# A minibinder against a PA2169 family four-helix-bundle protein

The starting design is a 79-residue minibinder that lays its second and third helices against a PA2169 family four-helix-bundle protein from a Xanthomonadales bacterium. All structures and binding outcomes here are computer predictions, not measurements.

Target, possibly one domain of the protein: MSDSNTSNLADIVQVARDSAEFYDHARKEVTNPIIQNLFARMAASKRRLIEALSTRILLEGEQPPESGTWLGGLRQFYADAKAMVASNDEAVYVSQLEETEDRVMEQLEKALEDIQDPAVRTSVLTVMPDARASHDEMRRLKQQLAA

Starting binder: ESFLDRLFRKYPHMRFFFSFFEHMLPIAIKKGKGYKFLKLFVKILRKEAEKFSPEDRKELEEYLKEERKEIKKEIREAQ

The predicted pose of the binder on its target:
């Protein structure tokens, strides 16, 4: 990455792509229709964030990442773990997905610390409300399932 | 600063592999699959570490040598 502002945005997009694909994967694995619908909404939320920040990367003259960085290995880990323990534990999926929301928020916050360009900062600030809402909702669900 | 803190700073995606392992290990142990799950985790980490520098791969292997012993002991005592 040759530009710090674009590099920060690319990091967010990569984590968000991995998060969205995790939601899609988990949606297929859980059986509760309310949870399935939630995961579909969260995947859509991550994809809106991906689109908005990818558009900003393009406006800066760069190419946004088109894939995540670790999904293949983690998808394989999930598949092998499921085959081994035959588990569709809803709480485990919710906990893991909440972890991805933590990582998205961390990357957004890091970007706001590092990015100086006002237009780029505004792009990050614009996606923050949806990202924060997704994070809060998944954190609350994780807490509810742990109780 | 711990090895895992340095690892996660340099390879942030590795946090998800460790987080998933920590969540699933107790479940695997209850199902009598603790050793198999640990073996799977190590295999996955080694495959992901192919992308690391040689020095970082060496540090990961040193970390795993000691941690596998401790986790195997924990599994043995729980099963």

From helix 2, binder H13, F16 and F17 cover target W70, G73 and L74, while F20 reaches target F77, Y78 and A81. From helix 3, binder F37, L40, F41 and I44 surround target F77, with K33 and K36 against target M84.

Each candidate is compared with the incumbent, the best design so far. Residues are the binder's unless marked as the target's.

## F17M + L40A

Applied to the starting design, F17M + L40A is predicted to disfavor binding. F17 touches target G73 and L74, and L40 spans target F77, D80, A81 and M84; the candidate has no reliable placement. Lost hydrophobic bulk may be responsible, but neither substitution is isolated.

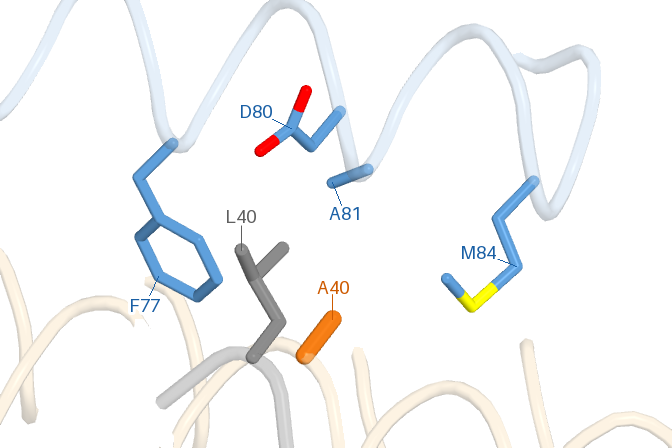
L40A beside target F77, D80, A81 and M84, with the old side chain gray, the new orange and target residues blue. The close-ups each come from a single predicted structure, whose polar contacts are dashed; a bond that most other predictions lack is treated as absent in the text.

## L40Q

Predicted affinity with L40Q is compromised. Glutamine hydrogen-bonds to target D80 and still touches target M84, but leaves target F77 and A81. The polar bond apparently cannot replace leucine's nonpolar coverage.

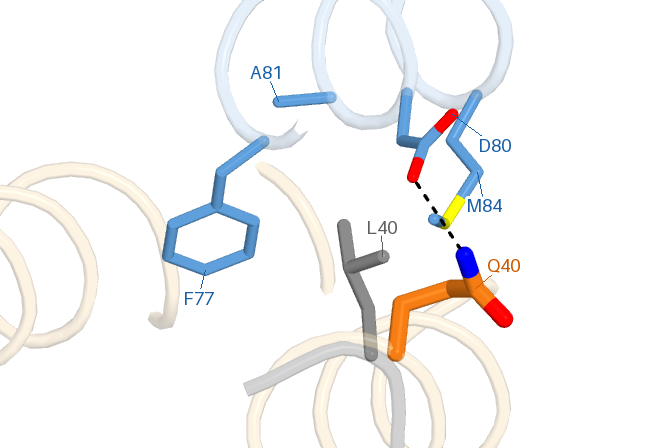
L40Q beside target F77, D80, A81 and M84.

## I44R

Variant I44R gives predicted affinity parity. Isoleucine in helix 3 touches only target F77; the longer arginine also reaches target G73 and Q76. The added reach brings no evident benefit, and I44 stays.

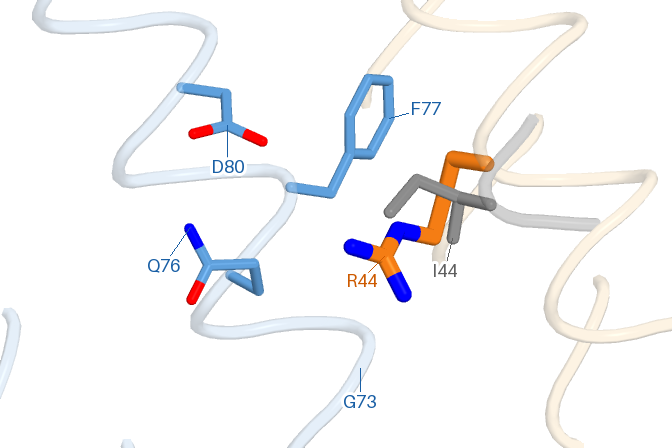
I44R beside target G73, Q76, F77 and D80.

## I27E

With I27E in helix 2, the modelled outcome for binding is an improvement. Isoleucine grazes target D89, whereas glutamate lies against target V85. The binder shifts, bringing M24 onto target A81 and taking F16 away from target Q96, E99 and T100. With no salt bridge evident, the benefit may come from this reseating. I27E joins the incumbent.

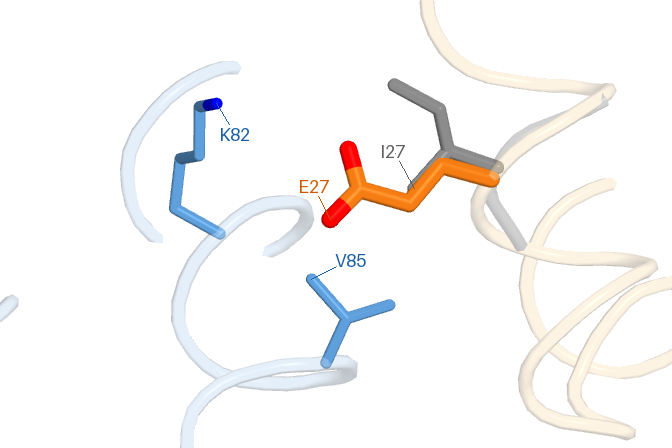
I27E near target K82 and V85, with the old binder overlaid on the new pose.

## F17Y

The F17Y variant is predicted to be a weaker binder. Tyrosine keeps target G73 and L74, adds target F77 and hydrogen-bonds to the backbone of target L74. However, M24 leaves target A81, and R15 approaches the like-charged target R103. These changes, or the cost of burying a hydroxyl, may outweigh the new bond.

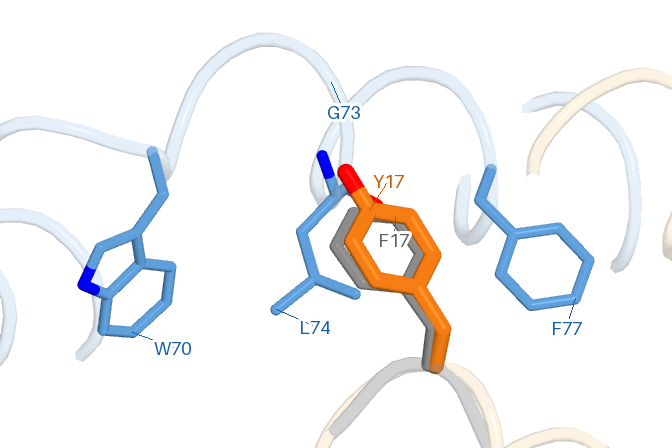
F17Y beside target W70, G73, L74 and F77, with the old binder overlaid on the new pose.

## F20M

The expectation is that F20M strengthens binding. Methionine retains target F77 and Y78 and trades target A81 for L74. A flexible nonpolar chain plausibly fits between these aromatics better than a rigid ring. F20M is carried forward alongside I27E.

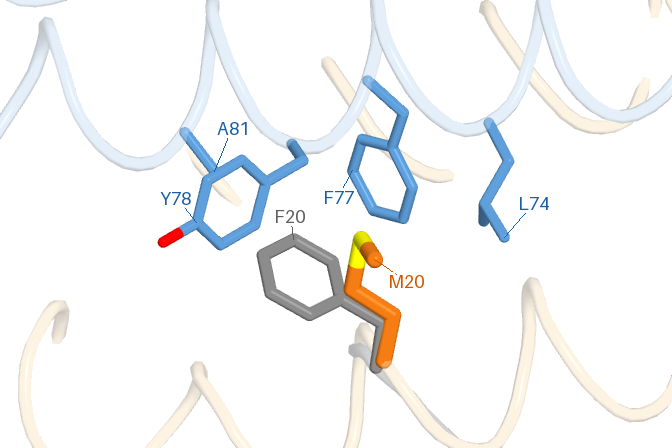
F20M beside target L74, F77, Y78 and A81.

## I44R with I27E + F20M

Applied to this incumbent, I44R disfavors binding in the prediction. Arginine again extends from target F77 to G73 and Q76, now hydrogen-bonding to the latter. But F21, M24 and K31 lose target F77, K82 and V85 respectively. F16 returns to target E99 and T100, and R15 nears target R103. As with F17Y, a local bond seems to cost a good fit elsewhere.

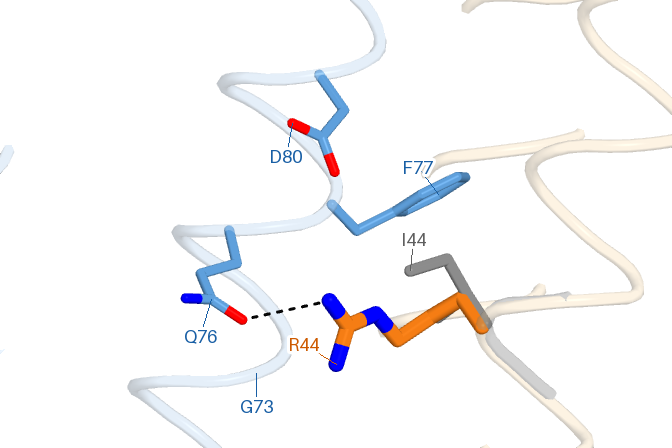
I44R beside target G73, Q76, F77 and D80, with the old binder overlaid on the new pose.

## F41Y

Computed affinity with F41Y is compromised. Either ring touches target F77 from helix 3, so the contacts do not explain the decline. The hydroxyl may be poorly accommodated in nonpolar surroundings.

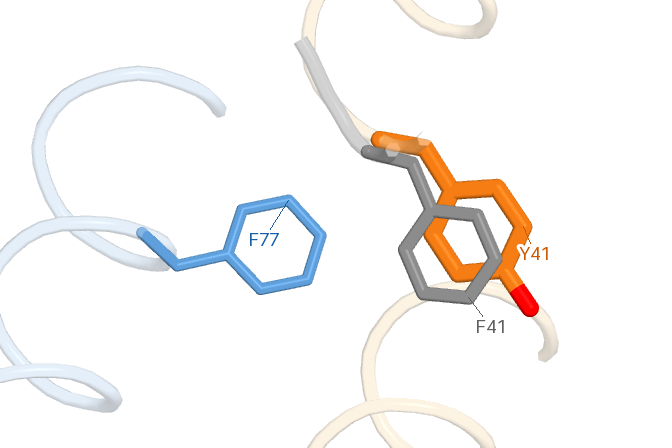
F41Y beside target F77.

## F16L

Variant F16L gives a predicted affinity loss. Leucine meets target W70 and L74 just as phenylalanine does. It may cover them less well, but the contacts leave the cause open.

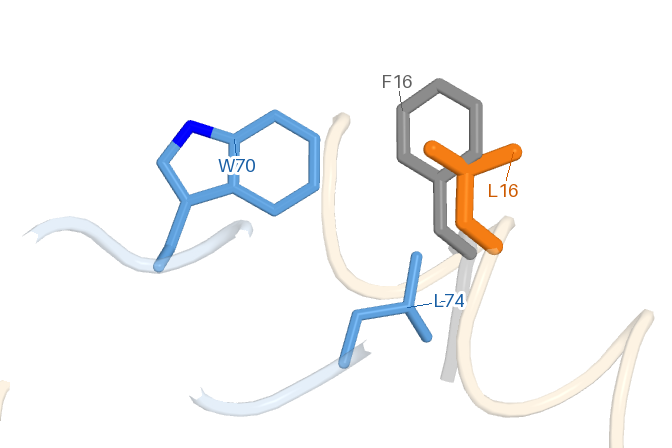
F16L beside target W70 and L74.

## M24D

When M24D is made, the modelled outcome is a steep decline in binding. Methionine lies across target Y78, A81 and K82; aspartate forms a salt bridge with target K82 and touches target V85. The binder shifts, pulling H13 off target W70 and F16 off target W70 and L74. The short, charged side chain seems to gain its partner at the expense of hydrophobic packing.

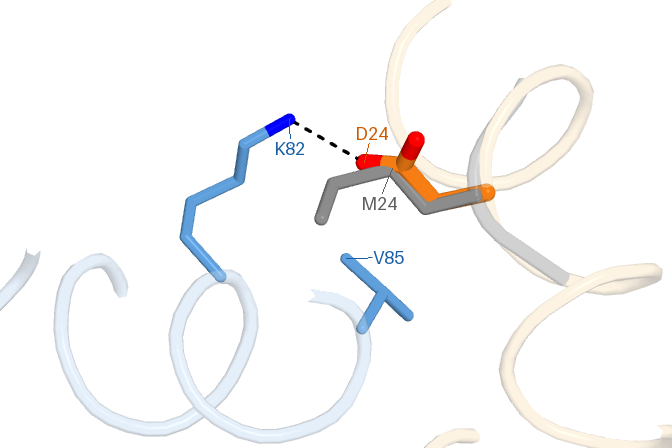
M24D beside target K82 and V85, with the old binder overlaid on the new pose.

## F16K + I44R

As a variant of the incumbent, F16K + I44R is predicted to be a stronger binder. K16 keeps target W70 and L74, while R44 keeps target F77 and hydrogen-bonds to target Q76. F17 gains target F77, and K33 bonds to the backbone of target M84.

I44R alone loses against the same incumbent, so K16 makes the difference when R44 is present; F16K alone is untested. Unlike leucine, lysine offers a long hydrocarbon stem with a charged tip, which may suit the tryptophan ring and nearby solvent. Both substitutions are kept.

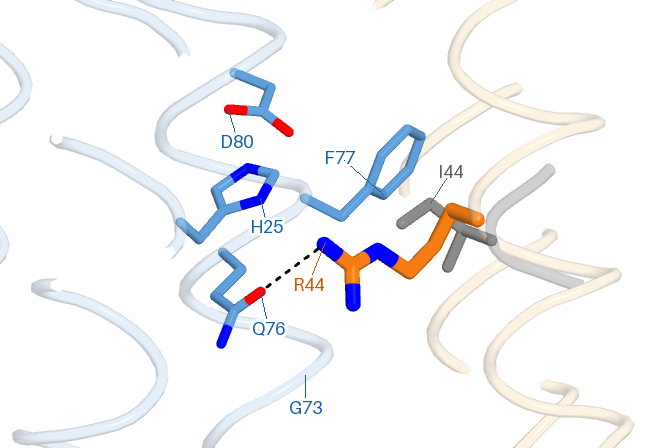
I44R, from the paired substitution, with target H25, G73, Q76, F77 and D80.

## F41L

The expectation is that F41L greatly weakens binding. Phenylalanine rests against target F77, while with leucine the complex cannot be placed reliably. Taken with F41Y, this suggests a need for an unmodified aromatic ring.

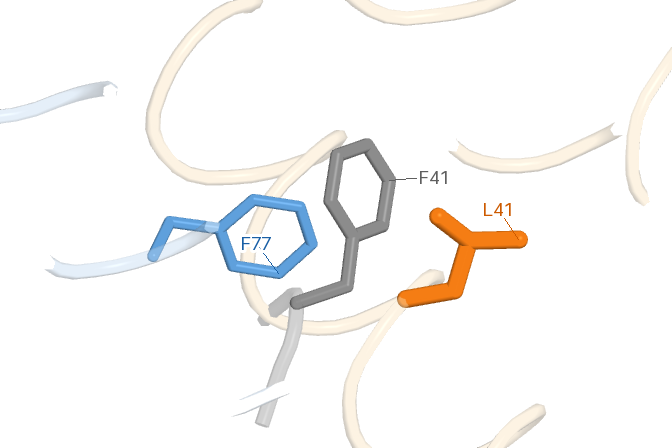
F41L beside target F77.

## L40F

Applied to the incumbent, L40F is predicted to disfavor binding strongly. The ring keeps target D80 and M84 but loses leucine's contact with target F77. Glutamine loses it too, suggesting that this position needs leucine's shape as well as its nonpolar character.

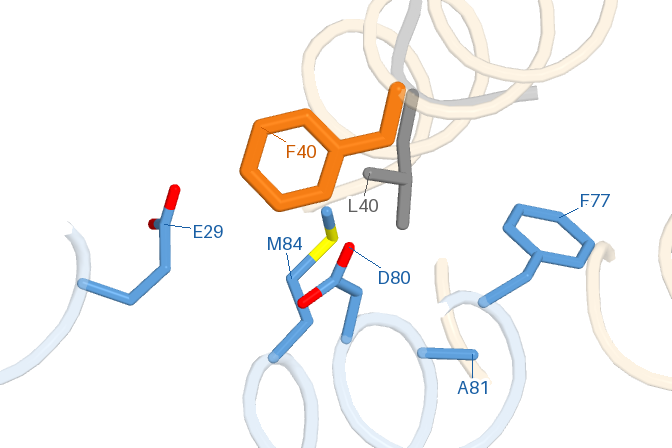
L40F with target E29, F77, D80, A81 and M84.

## F21V

Modelled affinity with F21V is compromised. Phenylalanine in helix 2 only brushes target F77, and valine makes firmer contact. R44 also gains target G73, yet F17 loses that residue, F41 loses target F77, and K33 loses its bond to target M84. F21 may therefore support neighboring side chains.

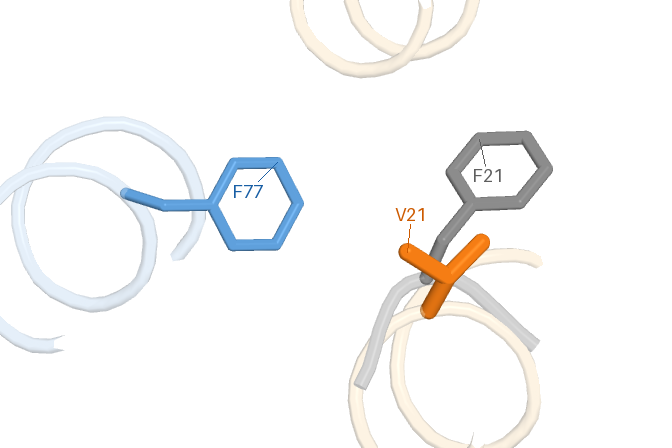
F21V beside target F77.

## F21I

Variant F21I gives a large predicted affinity loss. The light touch on target F77 gives way to no lasting target contact, which hardly explains the size of the drop. Both valine and isoleucine branch near the backbone and may substitute poorly for the ring within the binder.

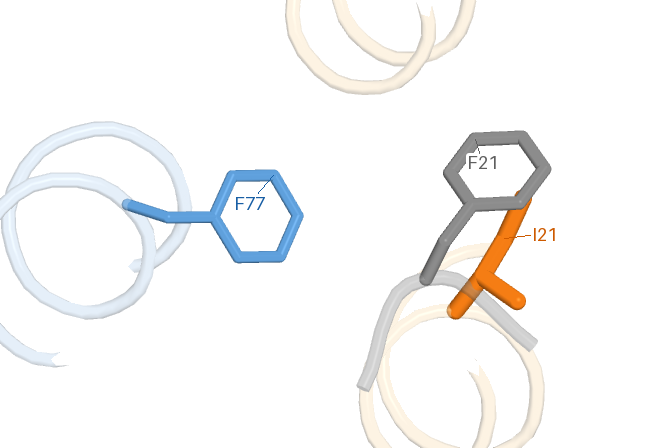
F21I near target F77.

## M24Q + K47Q

With M24Q + K47Q, the computed outcome for binding is a decline. Q24 replaces methionine's packing against target Y78, A81 and K82 with a hydrogen bond to target K82. K47 skims target Q76, while Q47 has no persistent partner. The trade at position 24 resembles M24D, although neither substitution is isolated.

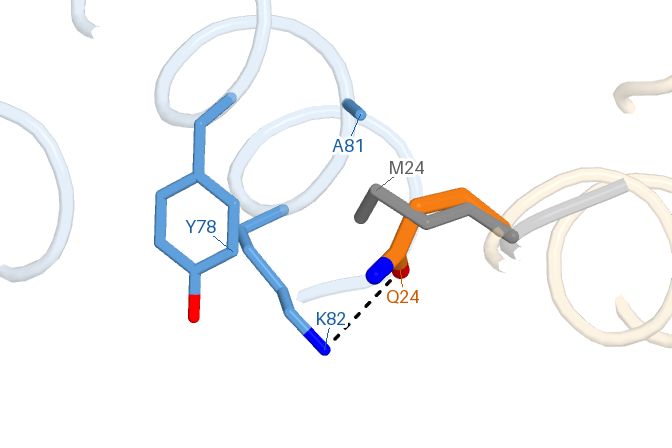
M24Q beside target Y78, A81 and K82.

## K31E

The K31E variant is predicted to be about as effective a binder as the incumbent. Glutamate, in helix 2, still touches target V85 but lacks lysine's hydrogen bond to its backbone. That bond appears dispensable, and the incumbent keeps K31.

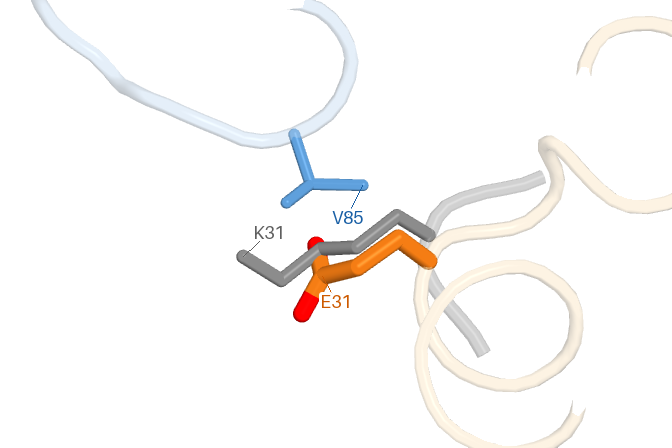
K31E beside target V85.

## The resulting design

The best design carries F16K + F20M + I27E + I44R. It is predicted to bind far better than the start, with a confidently modelled interface.

Final binder: ESFLDRLFRKYPHMRKFFSMFEHMLPEAIKKGKGYKFLKLFVKRLRKEAEKFSPEDRKELEEYLKEERKEIKKEIREAQ

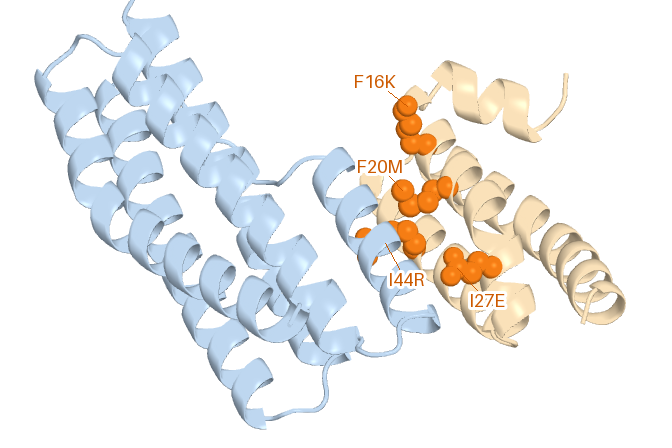
The whole final complex, with the target pale blue, the binder pale orange and side chains that differ from the start as orange spheres.

## What this target wants

The predictions favor nonpolar coverage of the target's helical surface from W70 to V85, centered on F77. Around that ring they favor phenylalanine at binder positions 17 and 41, leucine at 40 and methionine at 20. M24 covers target Y78, A81 and K82, and F21 is worth retaining despite little direct contact. F37 also lies in the interface, but is never varied.

Charged residues fare better around the edges. K16 and R44 are favored together, against target W70 and Q76 respectively, although R44 without K16 is neutral or harmful. E27 is favored, perhaps through the binder's placement, and position 31 tolerates either charge.

The predictions discourage tyrosine at 17 or 41, leucine at 16 or 41, phenylalanine at 40, and valine or isoleucine at 21. Above all, they argue against trading nonpolar packing at 24 or 40 for a hydrogen bond or salt bridge.